Student: The target is a DUF4240 domain-containing protein from Eisenbacteria bacterium, possibly just one domain of it: MSPADEKFWDAVDRIRAAEPRYRRECYGFVMAALGWTVQALPAERLADPAHRHLTGGELLQGVVALARREFGLMAPTVFREWGLVQGSDLGAVVFQLVAAGQLSARPEDRPEDFEGGPGLLAALSEGLDLGVPRRPKPRPSGDPDPPGTEA

The starting minibinder is: LSEETLRRNREIARRNADSLRILAERPFGFDKVERLIKNEVERHKGNPRAEQIFKFMLEVLRELRAQ

This is the structural model for those sequences.
Amino acid sequence: MSPADEKFWDAVDRIRAAEPRYRRECYGFVMAALGWTVQALPAERLADPAHRHLTGGELLQGVVALARREFGLMAPTVFREWGLVQGSDLGAVVFQLVAAGQLSARPEDRPEDFEGGPGLLAALSEGLDLGVPRRPKPRPSGDPDPPGTEA
Amino acid sequence: LSEETLRRNREIARRNADSLRILAERPFGFDKVERLIKNEVERHKGNPRAEQIFKFMLEVLRELRAQ
């Protein structure tokens, strides 16, 4: 485990000591989904630090896409066990990580950016009942192979 | 359910083998994943196709455990 990983998990443990609503593992998953989604951005966005920041909606879609890829039909079940039921739960996790210095937020980033739409579990369940993904969602910058699940 | 539907549902479940292996190793372990799948079978009792798919997923998990 690298020093950066140790710092991250120490921060997660402090977050959870104060508010144990979300399972430890989901914090690592959110960070993995963030990195995976950023790597799929168009080259012009990656080249410009001012445009590399994901919106709440973009992160939500990346979280859903990675969860479907990693957990298949079990994705809604896993998120339910983690306490991630609504988009507001994802927002809470993201802003907890920001407050702990593990993520950056812009002044315009709001917890409400993760609210709206059909909800997190509904998004995870769309097209999963048959175990066949809906048509692949195009990624903007090609098709990098995401890393496996990190804990 | 027709034989073609049964075959399709088994294939759907088997496509989840890698996901089940990941979950059974981390974060949950085999016992918890088995319990979660059994809960999904029960939750889908009103939907024969979904119920059968989760029953096939339970068989896939048990095969992975026996390896």

Tutor: All the structures and binding effects discussed here are computed predictions, not measurements.

Student: With asparagine 16 to tyrosine and serine 19 to methionine, is the variant predicted to bind more tightly or more loosely?

Tutor: Much more loosely. In helix 1, Tyr16 keeps asparagine's hydrogen bond to the backbone of target Leu73, but Met19 cannot make serine's bonds to the backbone of target Glu70 and Gly72. The binder shifts, and its Leu23 loses contact with target Met74. The site may be too cramped for these larger residues.

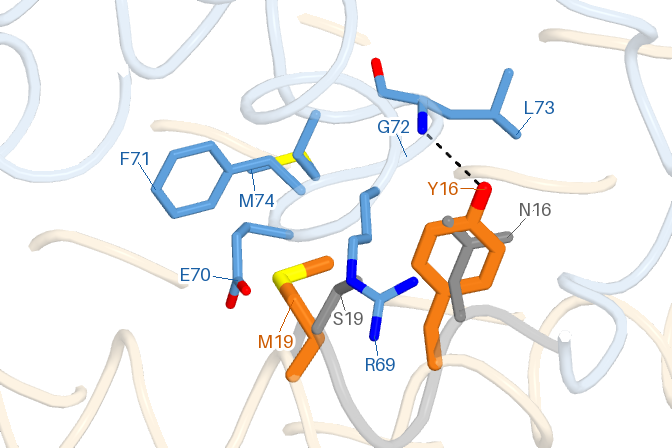
Asparagine 16 to tyrosine and serine 19 to methionine near target Glu70 to Met74, with old side chains gray, new ones orange and target residues blue. Here and below, any dashes link polar atoms that lie close in one sampled model; only those that persist from model to model count as bonds in the text.

Student: What is your best estimate for isoleucine 22 to threonine with leucine 36 to isoleucine?

Tutor: Binding weakens greatly, by this estimate. Position 22 in helix 1 loses only a glancing contact with target Glu70, and Ile36 in helix 2 rests on target Thr77 and Glu81, as leucine does. The contacts don't explain the drop.

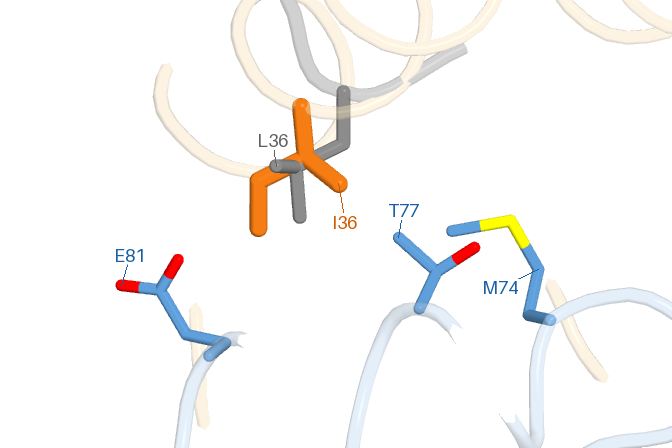
Leucine 36 to isoleucine beside target Met74, Thr77 and Glu81.

Student: Is binding preserved, improved or reduced following glutamate 40 to arginine and phenylalanine 54 to lysine?

Tutor: Sharply reduced, in the prediction. Glu40 in helix 2 hydrogen-bonds to target Thr77 and forms a salt bridge with target Arg80; arginine does neither here. In helix 3, Lys54 loses phenylalanine's light touch on target Leu73 and Met74. Positive charge plausibly suits neither site, one being positive already and the other hydrophobic.

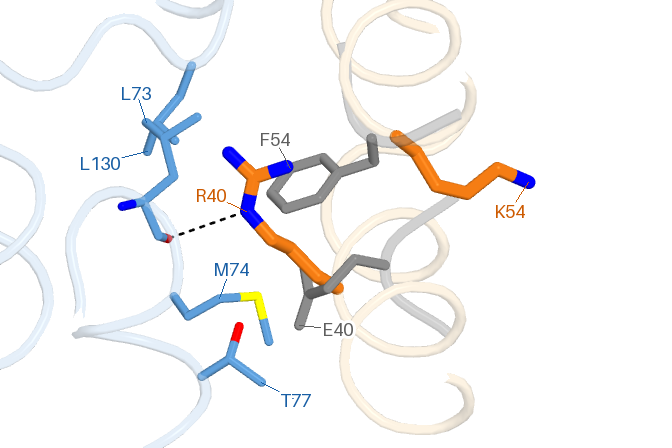
Glutamate 40 to arginine and phenylalanine 54 to lysine near target Leu73, Met74 and Thr77, with the parent overlaid on the new pose.

Student: How does lysine 32 to arginine alter the interaction?

Tutor: It leaves the modelled interaction essentially unaltered. This helix 2 position loses its salt bridge to target Glu81 and stays near the like charge of target Arg23, so the bridge seems to contribute little. The parent sequence is still the starting one.

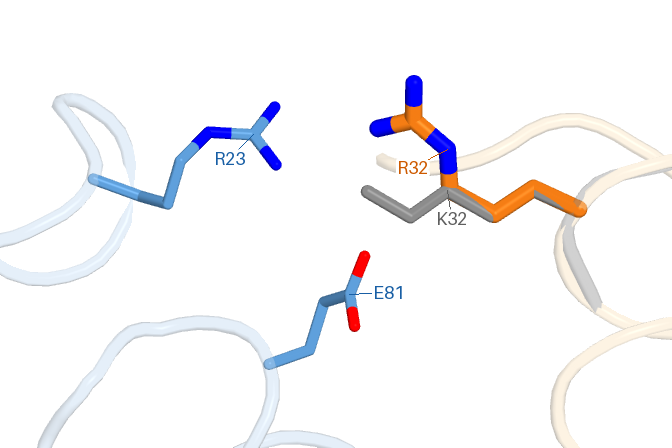
Lysine 32 to arginine near target Arg23 and Glu81, with the parent overlaid on the new pose.

Student: Does asparagine 16 to glutamine, with arginine 49 to histidine, reduce binding?

Tutor: No, it increases predicted binding, and both substitutions enter the parent sequence. Gln16 preserves the packing and backbone hydrogen bond with target Leu73. In helix 3, Arg49 only grazes target Leu130, whereas His49 lies against target Gly131 and Pro133 and hydrogen-bonds to the Gly131 backbone. That closer fit may help, but the substitutions' shares can't be separated.

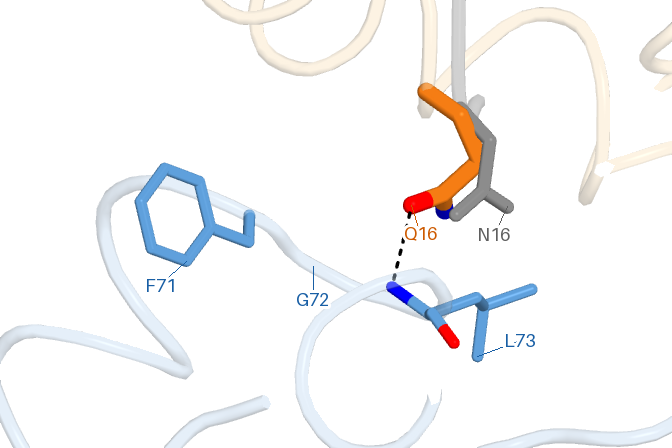
Asparagine 16 to glutamine beside target Phe71, Gly72 and Leu73.

Student: Relative to this new parent, does phenylalanine 28 to tyrosine with leucine 36 to valine give a tighter or a looser binder?

Tutor: A far looser one, as modelled. Phe28 in helix 1 nestles against target Val78 and Glu81, which Tyr28 merely brushes, perhaps because its hydroxyl is hard to accommodate. Val36 still meets target Thr77, though it is shorter and less suited to a helix, so either substitution could contribute.

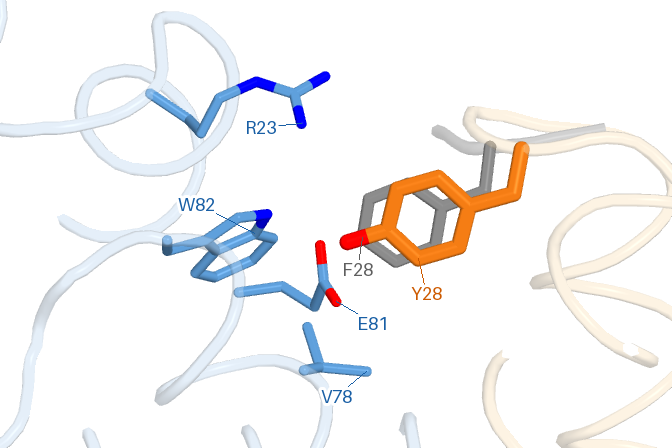
Phenylalanine 28 to tyrosine near target Arg23, Val78, Glu81 and Trp82.

Student: Would you estimate that arginine 8 to lysine with glutamate 40 to arginine strengthens, weakens or preserves binding?

Tutor: Weakens it, by this estimate. Lys8 in helix 1 loses arginine's salt bridge to target Asp129. Arg40 hydrogen-bonds to target Thr77 and the Leu73 backbone, but gives up the bridge to Arg80. The binder's His49 also loses its hydrogen bond. The new bond apparently cannot offset these losses.

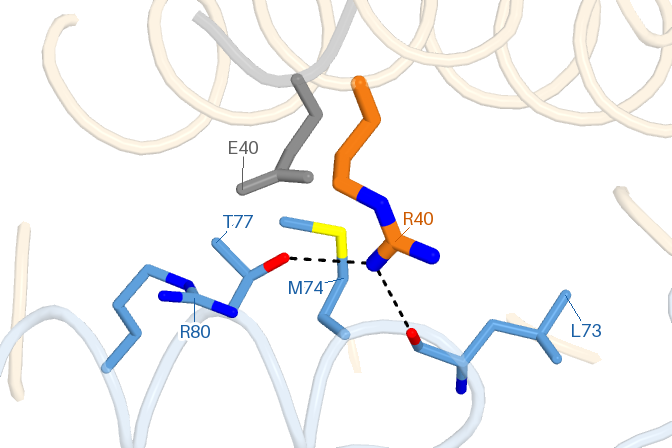
Glutamate 40 to arginine near target Leu73, Thr77 and Arg80.

Student: Following phenylalanine 28 to leucine and phenylalanine 54 to leucine, is binding preserved, improved or reduced?

Tutor: Greatly reduced, according to the prediction. Leu28 loses the packing on target Val78 and hardly reaches Glu81. In this parent, Phe54 sits against target Met74 and Leu130, while Leu54 trades Leu130 for Leu73. The binder moves, taking its Gln16 away from target Leu73. The broad rings may hold a position that leucines cannot.

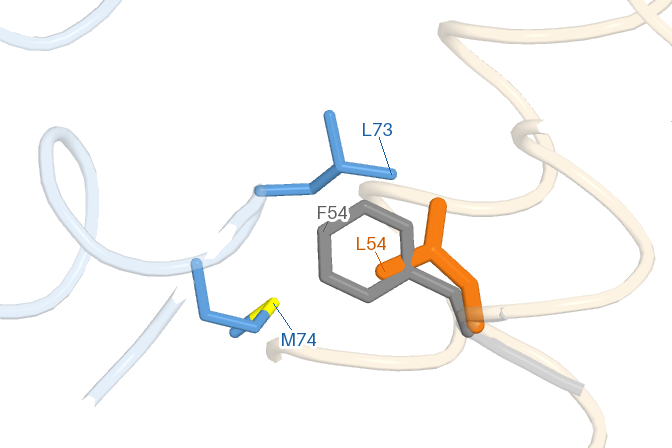
Phenylalanine 54 to leucine beside target Leu73 and Met74, with the parent overlaid on the new pose.

Student: Tell me how leucine 36 to glutamine alters the interaction.

Tutor: The predicted interaction is diminished. Gln36 still touches target Thr77, but the binder's Glu40 stops packing on that residue. A polar amide is probably a poorer cover for threonine's methyl group than leucine is.

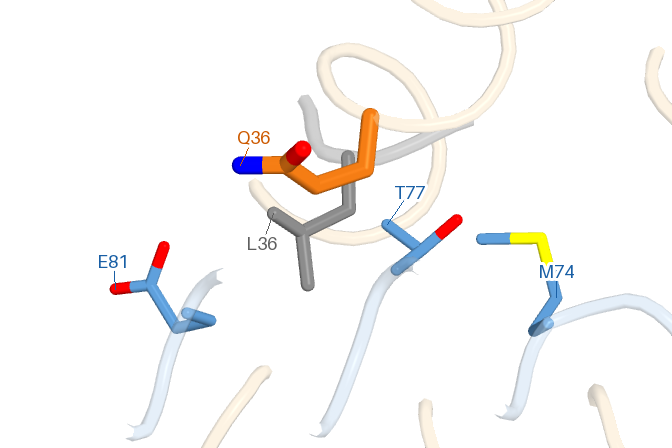
Leucine 36 to glutamine beside target Met74, Thr77 and Glu81.

Student: Does histidine 49 to methionine reduce binding?

Tutor: No, predicted binding holds, and the parent keeps histidine. Met49 stays against target Gly131 but loses the backbone hydrogen bond and the contact with Pro133. Neither appears essential, which cautions against crediting them with the earlier gain.

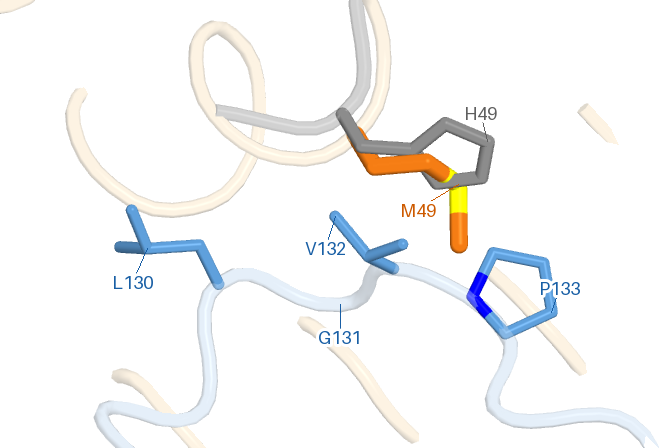
Histidine 49 to methionine beside target Leu130 to Pro133.

Student: Is the isoleucine 37 to leucine variant tighter or looser than its parent?

Tutor: Neither; the computed affinity is about the same, and isoleucine stays. Both side chains pack from helix 2 onto target Met74, and their matching size and hydrophobicity probably make them interchangeable.

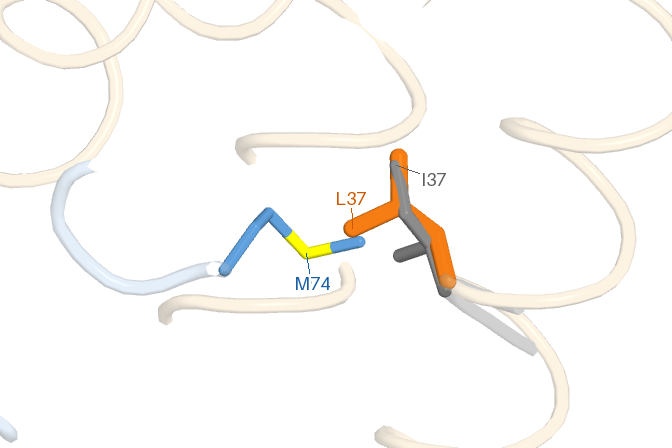
Isoleucine 37 to leucine beside target Met74.

Student: Could you estimate the effect of isoleucine 12 to serine with isoleucine 53 to arginine?

Tutor: Binding weakens severely, by this estimate. Ser12 in helix 1 loses isoleucine's packing on target Asp129. Arg53 in helix 3 leaves target Leu130 for Leu73 and gains a salt bridge and a backbone hydrogen bond with Asp129. The binder's Ser19 loses its bond to target Gly72. New polar contacts seem a poor exchange for the isoleucines' packing.

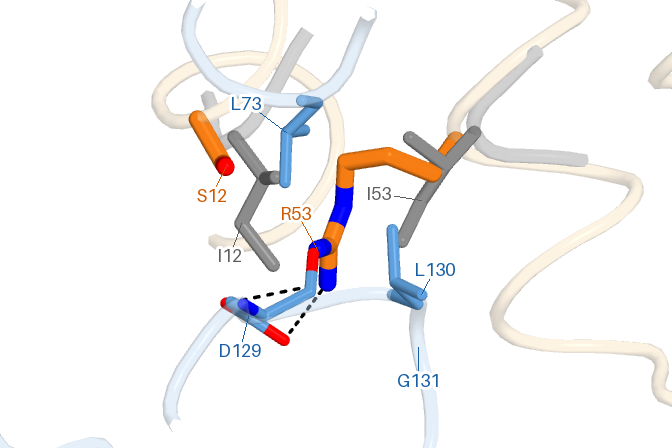
Isoleucine 12 to serine and isoleucine 53 to arginine near target Leu73, Asp129 and Leu130.

Student: Is binding preserved, improved or reduced by leucine 36 to asparagine with isoleucine 53 to asparagine?

Tutor: Heavily reduced in the prediction, which finds no reliable binding arrangement, so new contacts can't be described. The parent's residues cover target Thr77 and Leu130, respectively. Short polar side chains may serve those surfaces poorly or destabilize the binder's helices.

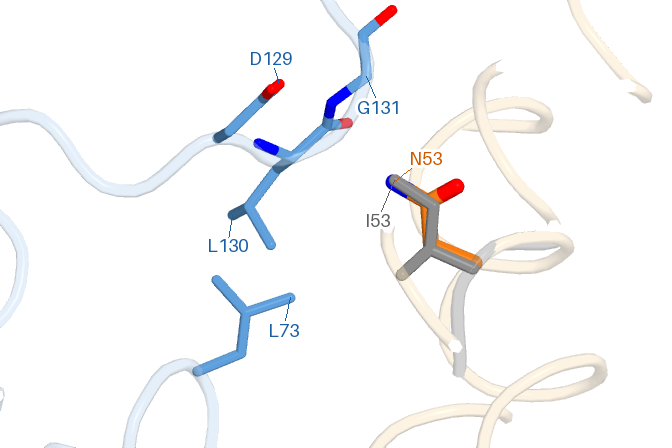
Isoleucine 53 to asparagine near target Leu73, Asp129 and Leu130, with the variant overlaid on the parent's pose.

Student: How does arginine 15 to tyrosine with phenylalanine 28 to valine alter the interaction?

Tutor: The modelled interaction is greatly diminished. Tyr15 in helix 1 lacks arginine's salt bridge to target Asp129 and only skims Lys137. Val28 makes no lasting contact, probably being too short to reach target Val78 and Glu81. The binder's Arg26 gains a bridge to target Glu70, but its Ile12 loses packing and its His49 a hydrogen bond.

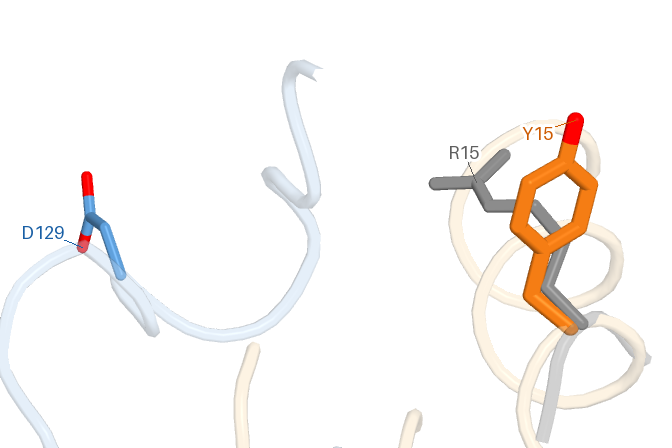
Arginine 15 to tyrosine near target Asp129.

Student: Does isoleucine 37 to tryptophan reduce binding?

Tutor: Yes, predicted binding falls steeply, and the complex can't be modelled with confidence. Since isoleucine and leucine both fit against target Met74, the likely explanation is that tryptophan's double ring is too bulky.

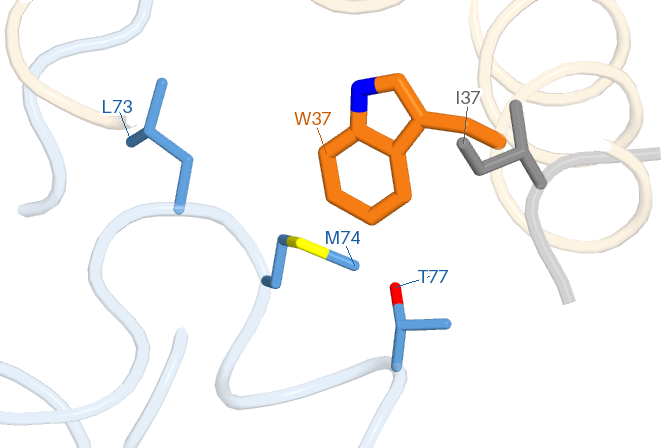
Isoleucine 37 to tryptophan near target Leu73, Met74 and Thr77.

Student: Is the proline 27 to tyrosine variant a tighter or a looser binder?

Tutor: Tighter, as predicted, and it becomes the parent sequence. Pro27 in helix 1 scarcely reaches target Glu25. Tyr27 packs against that residue and the target's Phe71 and Trp82, so its ring probably helps by covering aromatic surface that proline leaves unused.

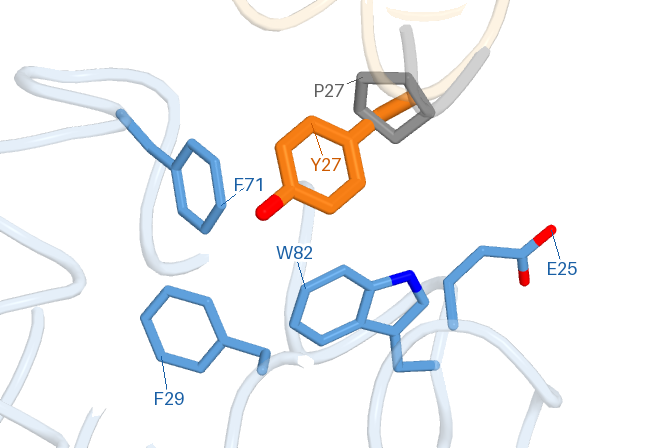
Proline 27 to tyrosine among target Glu25, Phe29, Phe71 and Trp82.

Student: What is your best estimate for asparagine 47 to glutamate?

Tutor: It preserves binding, by this estimate, and is not carried forward. Asn47, in the loop before helix 3, just grazes target Val132, and Glu47 has no stable contact. There seems to be little here to lose.

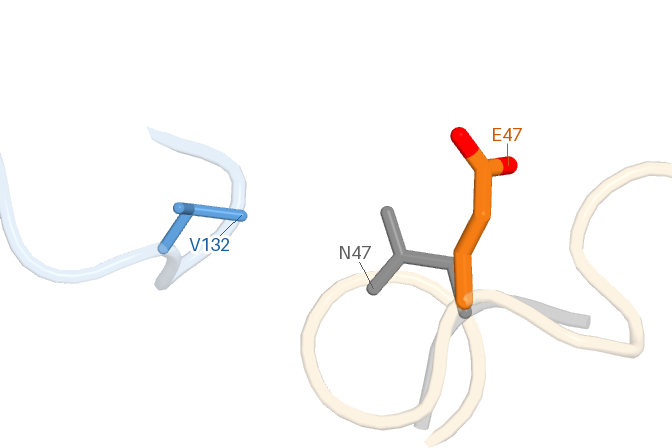
Asparagine 47 to glutamate near target Val132.

Student: Which design is best overall?

Tutor: The one carrying asparagine 16 to glutamine, proline 27 to tyrosine and arginine 49 to histidine. Its interface is modelled confidently, and it is predicted to bind better than the start: LSEETLRRNREIARRQADSLRILAERYFGFDKVERLIKNEVERHKGNPHAEQIFKFMLEVLRELRAQ

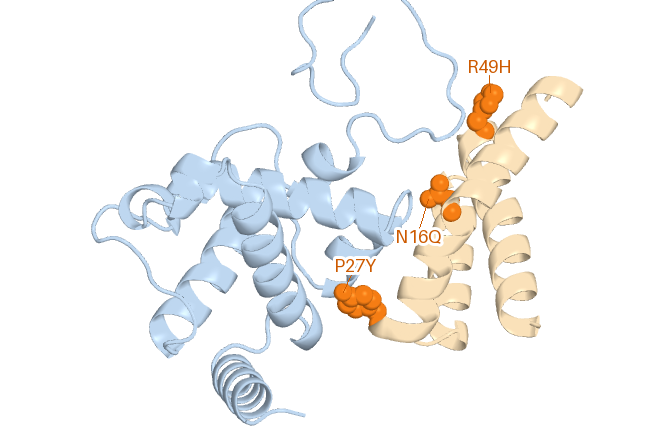
The final complex, with the target pale blue, the binder pale orange and the side chains that differ from the start as orange spheres.

Student: What does this target want from a binder?

Tutor: The predictions favor closely fitted hydrophobic packing. The binder's Tyr27 and Phe28 set aromatic rings against the target patch of Phe71, Val78 and Trp82, and Tyr27 is the clearest single gain. Binder Leu23, Phe54, Met57 and isoleucine or leucine at 37 surround target Met74, while Leu36 covers target Thr77 and Ile53 covers target Leu130.

They also favor well-placed polar groups: the binder's Gln16 and small Ser19 bonding to the target backbone from Glu70 to Leu73, an acidic residue at 40 facing target Arg80, and Arg8 facing target Asp129. Binder positions 32, 47 and 49 tolerate the alternatives tried.

The predictions argue most directly against great bulk at binder position 37 and a polar amide at 36. Replacing Phe28, enlarging Ser19, making 40 positive or making 12, 53 or 54 polar also looks best avoided, though each of those appears only alongside another substitution.